# Redesigning a three-helix minibinder against a bacterial acetyltransferase

The target is a putative colanic acid biosynthesis acetyltransferase from bacteria: MRLFGAKVGQGVYVAPSARIWYPGNLVLEDFAAIADHADIYCMAQITIGKYAVISKRAHICTGTHDIDGEFFQLMTSPIVIGDYAWITADAFVGPGVIVGEGAVLGTHGVTVKNLKPWTVYAGNPAREIKPRQPFYRSDVPMRGWREPAERSAAAR

The starting binder is a 72-residue minibinder: SSGSDEEAEESFLAAIMALAYVESGDFTYEEIEEFIQELRELAKEAPQFAKQYEDMIEVLQKRQREWLERNQ

Everything below, structures and binding outcomes alike, was computed; nothing was measured in a laboratory.

## The site and the starting contacts

The target's site is made of loops and is rich in aromatic residues: Tyr13, Phe31, Tyr51, Tyr84, Trp86, Phe135 and Trp145. Charged residues sit among them, notably Asp36, Lys56, Arg132 and Arg146.

The binder's helix 1 supplied most of the contacts. Its Leu13, Ile16, Leu19 and Ala20 met the aromatic and aliphatic surface, while Glu9 lay near Asp36. Helix 2 faced Trp145 and Arg146, and helix 3, with the loop before it, reached Tyr13 and Phe31.

In each round, one or more edits were made to the best design so far, called the parent. An edited design replaced the parent only if it was predicted to bind better.

## Helix 1 against Tyr13 and Val53

The first round combined Phe12→Leu + Met17→Phe + Glu38→Asp. In terms of binding the target, the trio was predicted to make the binder superior to the parent, and it became the new parent. Leu12 still covered the target's Tyr13. Phe17 kept Val53 but exchanged Phe135 for Trp86. Asp38, on helix 2, held its hydrogen bond to Trp145 and also touched Arg146. An aromatic side chain at 17 probably suits this aromatic surface, though the round cannot separate the three edits.

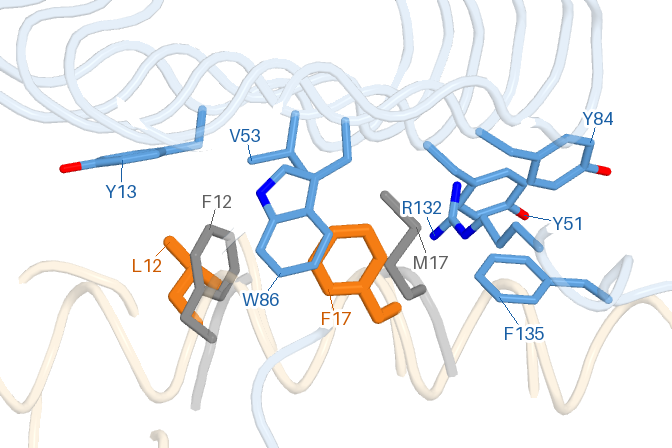
Close-up of Phe12→Leu and Met17→Phe near the target's Tyr13, Val53, Trp86 and Phe135, with the old side chains gray, the new ones orange and the target's residues blue. The close-ups each come from a single predicted structure, whose polar contacts are dashed; the text counts only contacts that most of the models share.

Round two tested Leu12→Ile alone. The predicted effect on binding was neutral, so the parent stayed. Ile12 rested against Tyr13 just as Leu12 had. The two side chains are equal in size and greasiness, which likely explains the tie. Nearby, the binder's Gln52 gained a hydrogen bond to the backbone of Val12, while Leu13 lost its contact with Val53.

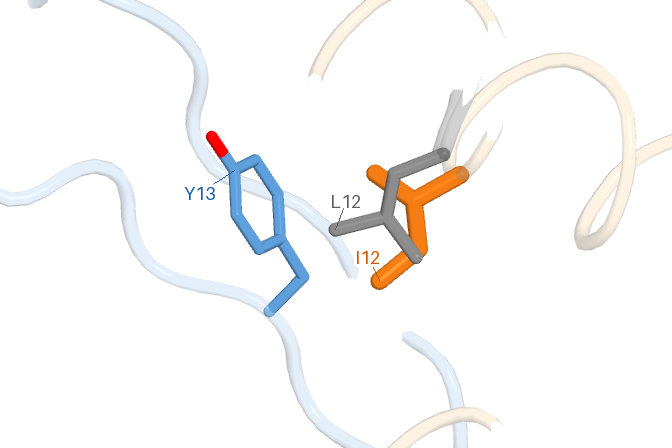
Close-up of Leu12→Ile beside the target's Tyr13.

## The loop at position 49

Round three tested Phe49→His, in the loop before helix 3. The edit appeared, computationally, to boost binding, and the design became the parent. Both rings lay against the target's Tyr13, so the aromatic contact survived. Histidine is smaller and more polar than phenylalanine, which may suit this spot better. Elsewhere, Glu23 of the binder gained a hydrogen bond to Tyr51, and Gln52 gained one to the backbone of Val12.

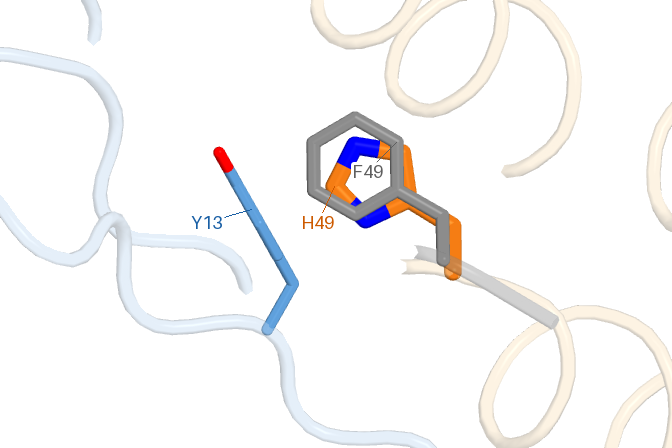
Close-up of Phe49→His beside the target's Tyr13.

## Helix 1 from Asp36 to Trp145

Round four reversed a charge with Glu9→Lys. With this edit in the sequence, predicted affinity was much lower, and the parent stayed. Glu9 had made hydrogen bonds to Tyr13 and to the backbone of Asp36, despite sitting close to that residue's like charge. Lys9 formed a salt bridge with Asp36 but lost both hydrogen bonds and the contacts with Tyr13 and Ala35. The new charge pair apparently did not repay those losses.

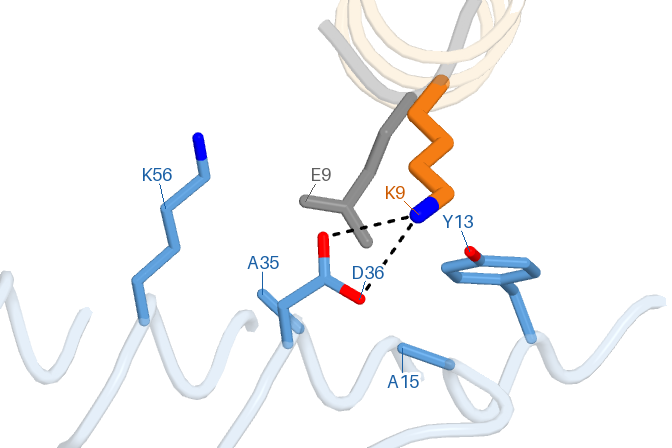
Close-up of Glu9→Lys near the target's Tyr13, Ala35 and Asp36.

Round five paired Ala18→Gln + Glu23→Leu, both on helix 1. The pair was predicted to make the binder superior to the parent, and it was carried forward. Gln18 stayed against Trp145 with a longer side chain than alanine's. Leu23 gave up glutamate's hydrogen bond to Tyr51 but kept contact with that ring. Added side-chain surface at 18 and a greasier one at 23 may both have helped; their shares are unknown.

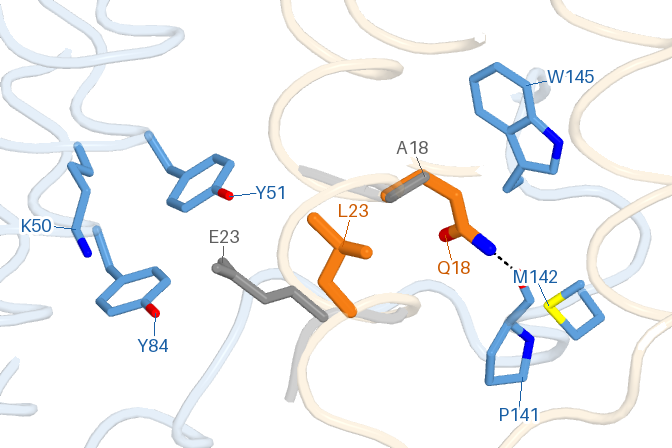
Close-up of Ala18→Gln and Glu23→Leu near the target's Tyr51 and Trp145.

## Helix 2 and the Trp145 side

Round six tested Lys44→Glu on helix 2. The predicted effect on binding was neutral, and the parent was kept. Neither side chain held a lasting contact with the target, so even a reversed charge had little to act on.

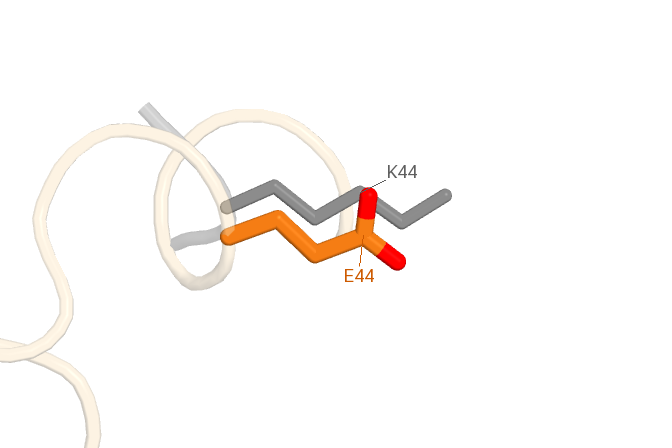
Close-up of Lys44→Glu, with no target residue close enough to be drawn.

Round seven joined Ala14→Phe + Phe35→Tyr. Together they appeared to compromise binding in the prediction, and the parent stayed. Ala14 had only grazed Trp145; Phe14 pressed against both Trp86 and Trp145. Yet Tyr35 lost phenylalanine's contact with Trp145, as did Ala15, and Asp38 lost its hydrogen bond there. The salt bridge between the binder's Glu6 and Lys56 also went. The bulky ring at 14 may have displaced its neighbors, but the pair was not split.

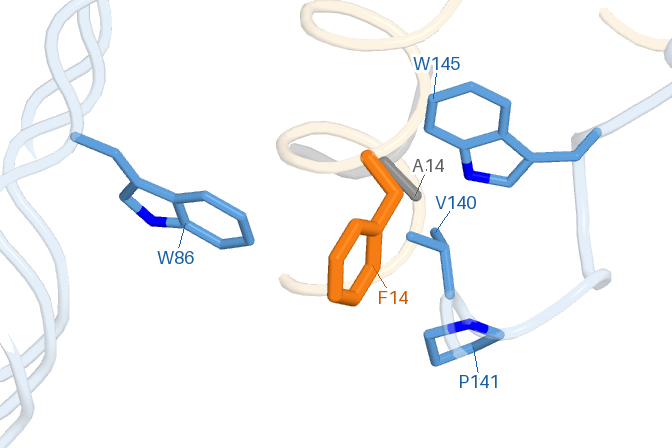
Close-up of Ala14→Phe near the target's Trp86 and Trp145.

## Edits spread across the three helices

Round eight combined Leu12→Val + Leu42→Trp + His49→Trp. With all three in place, predicted affinity was much lower, and the parent remained. In the parent, Leu12 and His49 both lay on Tyr13, and Leu42 on Trp145 and Arg146. The edited complex could not be modelled reliably, so its contacts cannot be read. Two large tryptophans may simply have been too bulky.

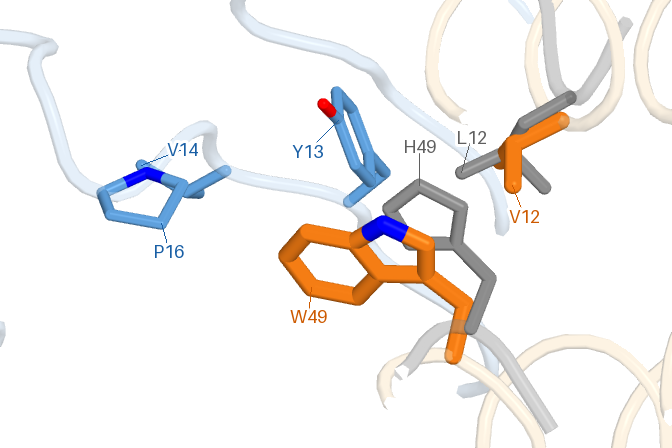
Close-up of Leu12→Val and His49→Trp around the target's Tyr13.

Round nine brought Glu9→Leu + Phe17→Asp + Gln18→Met. The design was predicted to be far inferior to the parent, which stayed. Leu9 still touched Tyr13 but lost the hydrogen bonds to Tyr13 and the Asp36 backbone. Asp17 gave up Val53 and Trp86 for Phe135, while Met18 kept Trp145 and added Met142. Losing polar contacts at 9 and placing a charge among greasy residues at 17 are both plausible causes.

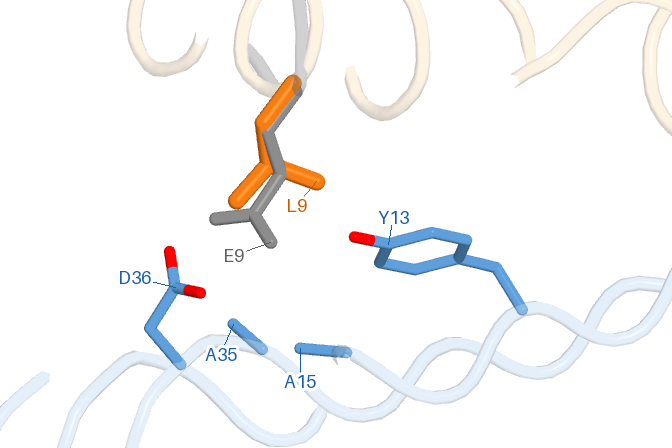
Close-up of Glu9→Leu near the target's Tyr13, Ala35 and Asp36.

Round ten combined Gln18→Asn + Ala20→Arg + Leu23→Pro. The predicted effect on binding was negative, and the parent stayed. Asn18 kept Trp145 and gained a hydrogen bond to the backbone of Ala149. Arg20 paired with Glu150 but sat near the like charge of Arg132 and lost Phe135. Pro23 lost Tyr51. Proline tends to disrupt helices, which may have outweighed the new contacts.

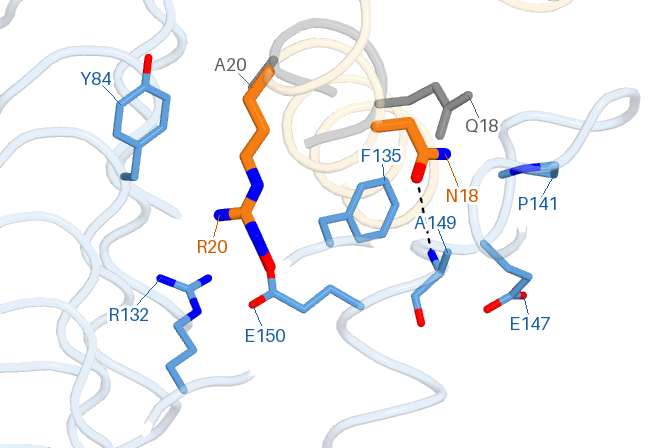
Close-up of Gln18→Asn and Ala20→Arg near the target's Arg132, Ala149 and Glu150.

Round eleven tried Leu12→Ala + Tyr21→Pro + Glu58→Asp. The trio appeared to compromise binding severely in the prediction, and the parent was retained. Leu12 had covered Tyr13, Tyr21 had met Phe135, and Glu58 had only brushed Gln10. No trustworthy pose emerged for the edited design. A proline within helix 1 is again a likely suspect, though not an isolated one.

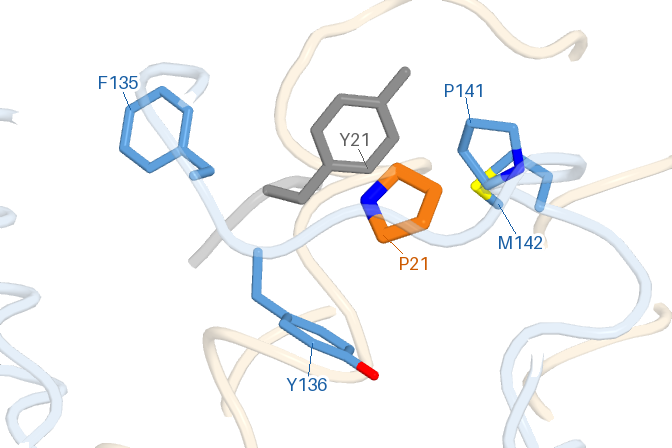
Close-up of Tyr21→Pro, laid onto the earlier design's pose, near the target's Phe135.

## The edges of the helices

Round twelve tested Ser11→Gly on helix 1. Predicted affinity was essentially unchanged, and the parent stayed. Ser11 had made only marginal contact with Trp145, and Gly11 made none that lasted, so there was little to lose.

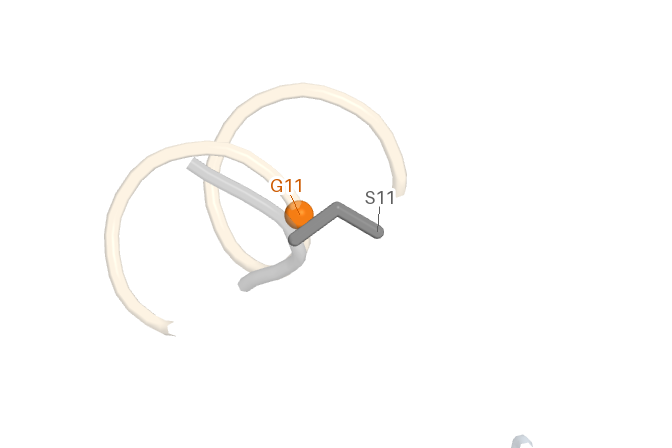
Close-up of Ser11→Gly, with no target residue close enough to be drawn.

Round thirteen combined Leu23→Tyr + Asp38→Asn + Glu45→Asp. The result was predicted to be far inferior to the parent, which was kept. The parent's Leu23 touched Tyr51, Asp38 hydrogen-bonded to Trp145, and Glu45 formed a salt bridge with Arg146. The edited complex had no dependable pose, so the contacts do not show which change mattered.

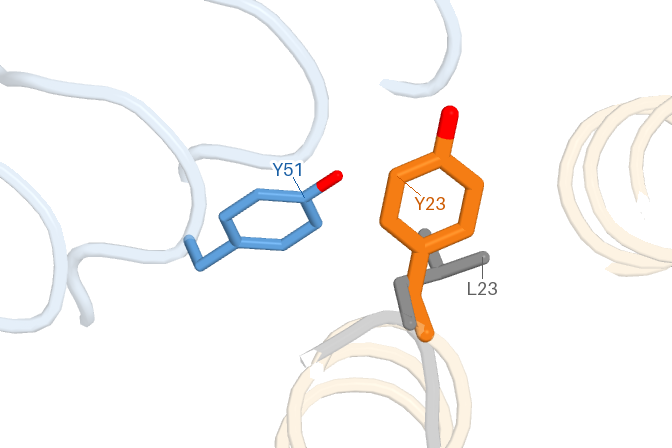
Close-up of Leu23→Tyr, laid onto the earlier design's pose, beside the target's Tyr51.

Round fourteen paired Ser11→Trp + Leu23→Tyr. The predicted effect on binding was strongly negative, and the parent stayed. Trp11 gained contact with Trp145 and Arg146, but Tyr23 kept only a faint touch on Tyr51. Extra bulk at either position may have fitted poorly; the pair does not say which.

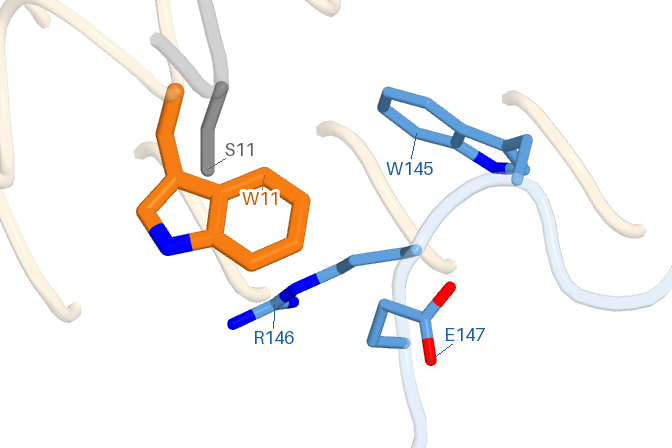
Close-up of Ser11→Trp near the target's Trp145 and Arg146.

Round fifteen paired Phe35→Met + Glu58→Asp. Computationally, the pair appeared to be neutral, and the parent stayed. Met35 lost the contact with Trp145, Asp58 had no lasting contact, and Leu23 let go of Tyr51. Ser24 gained Tyr136. The contacts do not fully explain why these losses cost so little.

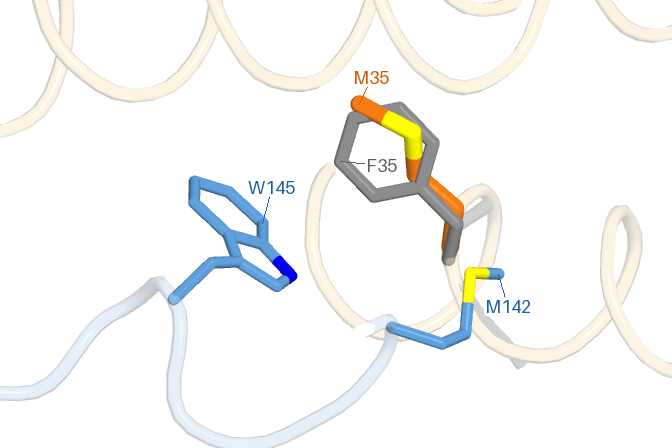
Close-up of Phe35→Met near the target's Met142 and Trp145.

Round sixteen combined Leu23→Val + Glu45→Arg + Met56→Phe. With these in the sequence, predicted affinity was much lower, and the parent remained. Glu45 had paired with Arg146, and Met56, on helix 3, had lain on Phe31. No reliable pose was obtained. Arg45 would place like charges together opposite Arg146, a probable contributor.

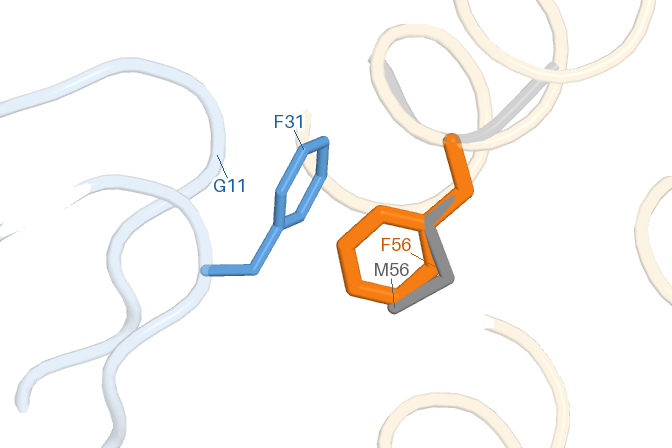
Close-up of Met56→Phe, laid onto the earlier design's pose, near the target's Gly11 and Phe31.

Round seventeen paired Ala14→Glu + Leu19→Arg. The design was predicted to be far inferior to the parent, which stayed. Leu19 had rested on Phe31 and Tyr51, while Ala14 had only skimmed Trp145. The edited pose was again unreliable. A charged arginine replacing leucine against two aromatic rings is a reasonable suspect.

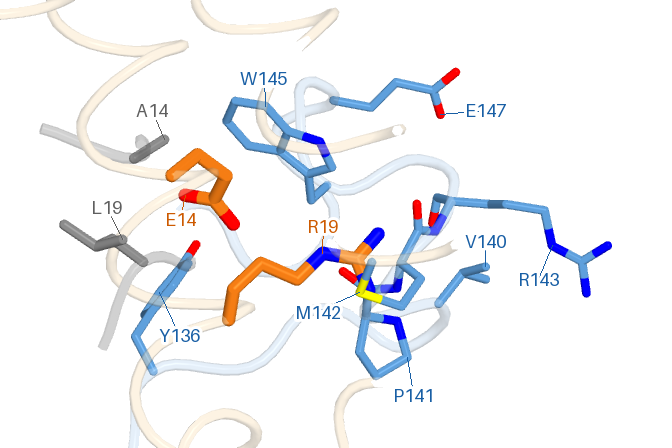
Close-up of Ala14→Glu and Leu19→Arg, laid onto the earlier design's pose, near the target's Trp145 and other nearby residues.

## The final design and what this target wants

The best design was the parent set in round five: SSGSDEEAEESLLAAIFQLAYVLSGDFTYEEIEEFIQDLRELAKEAPQHAKQYEDMIEVLQKRQREWLERNQ

It carries Phe12→Leu, Met17→Phe, Ala18→Gln, Glu23→Leu, Glu38→Asp and Phe49→His, and was predicted to bind far better than the start.

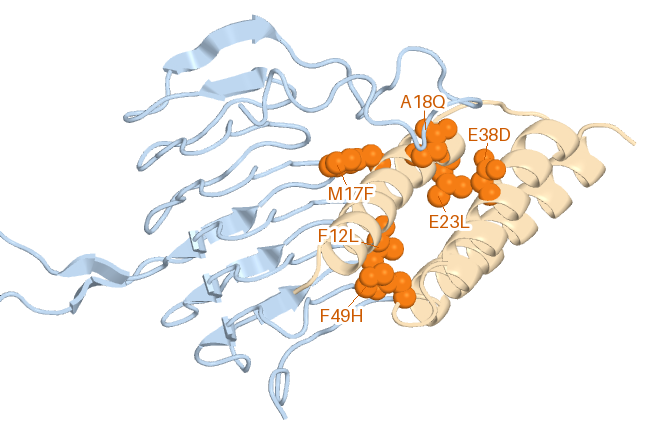
The whole final complex, with the target pale blue, the binder pale orange and the side chains that differ from the start shown as orange spheres.

The predictions favor a greasy helix 1 with a polar anchor near one end. That anchor is Glu9: lysine alone was costly there, even with a salt bridge, and leucine also appeared in a losing set. Position 12 accepts leucine or isoleucine against Tyr13. Phenylalanine at 17, leucine at 19 and small alanine at 14 and 20 belong to the best design, and every set that altered 14, 19 or 20 lost ground. Glutamine at 18 and leucine at 23 arrived together, so their separate value remains open.

Around Trp145 and Arg146, the favored pattern is acidic: Asp38 for Trp145, and Glu41 and Glu45 for Arg146. At 49, histidine outdid phenylalanine against Tyr13 in a clean comparison. On helix 3, Met56 and Val59 cover Phe31.

The main things to avoid are losing Glu9's hydrogen bonds, proline within helix 1, and charge placed where the target is greasy, though the last two rest on combined edits. Positions 11 and 44 tolerated single changes, and 35 and 58 tolerated a joint one, so they look like poorer places to seek gains.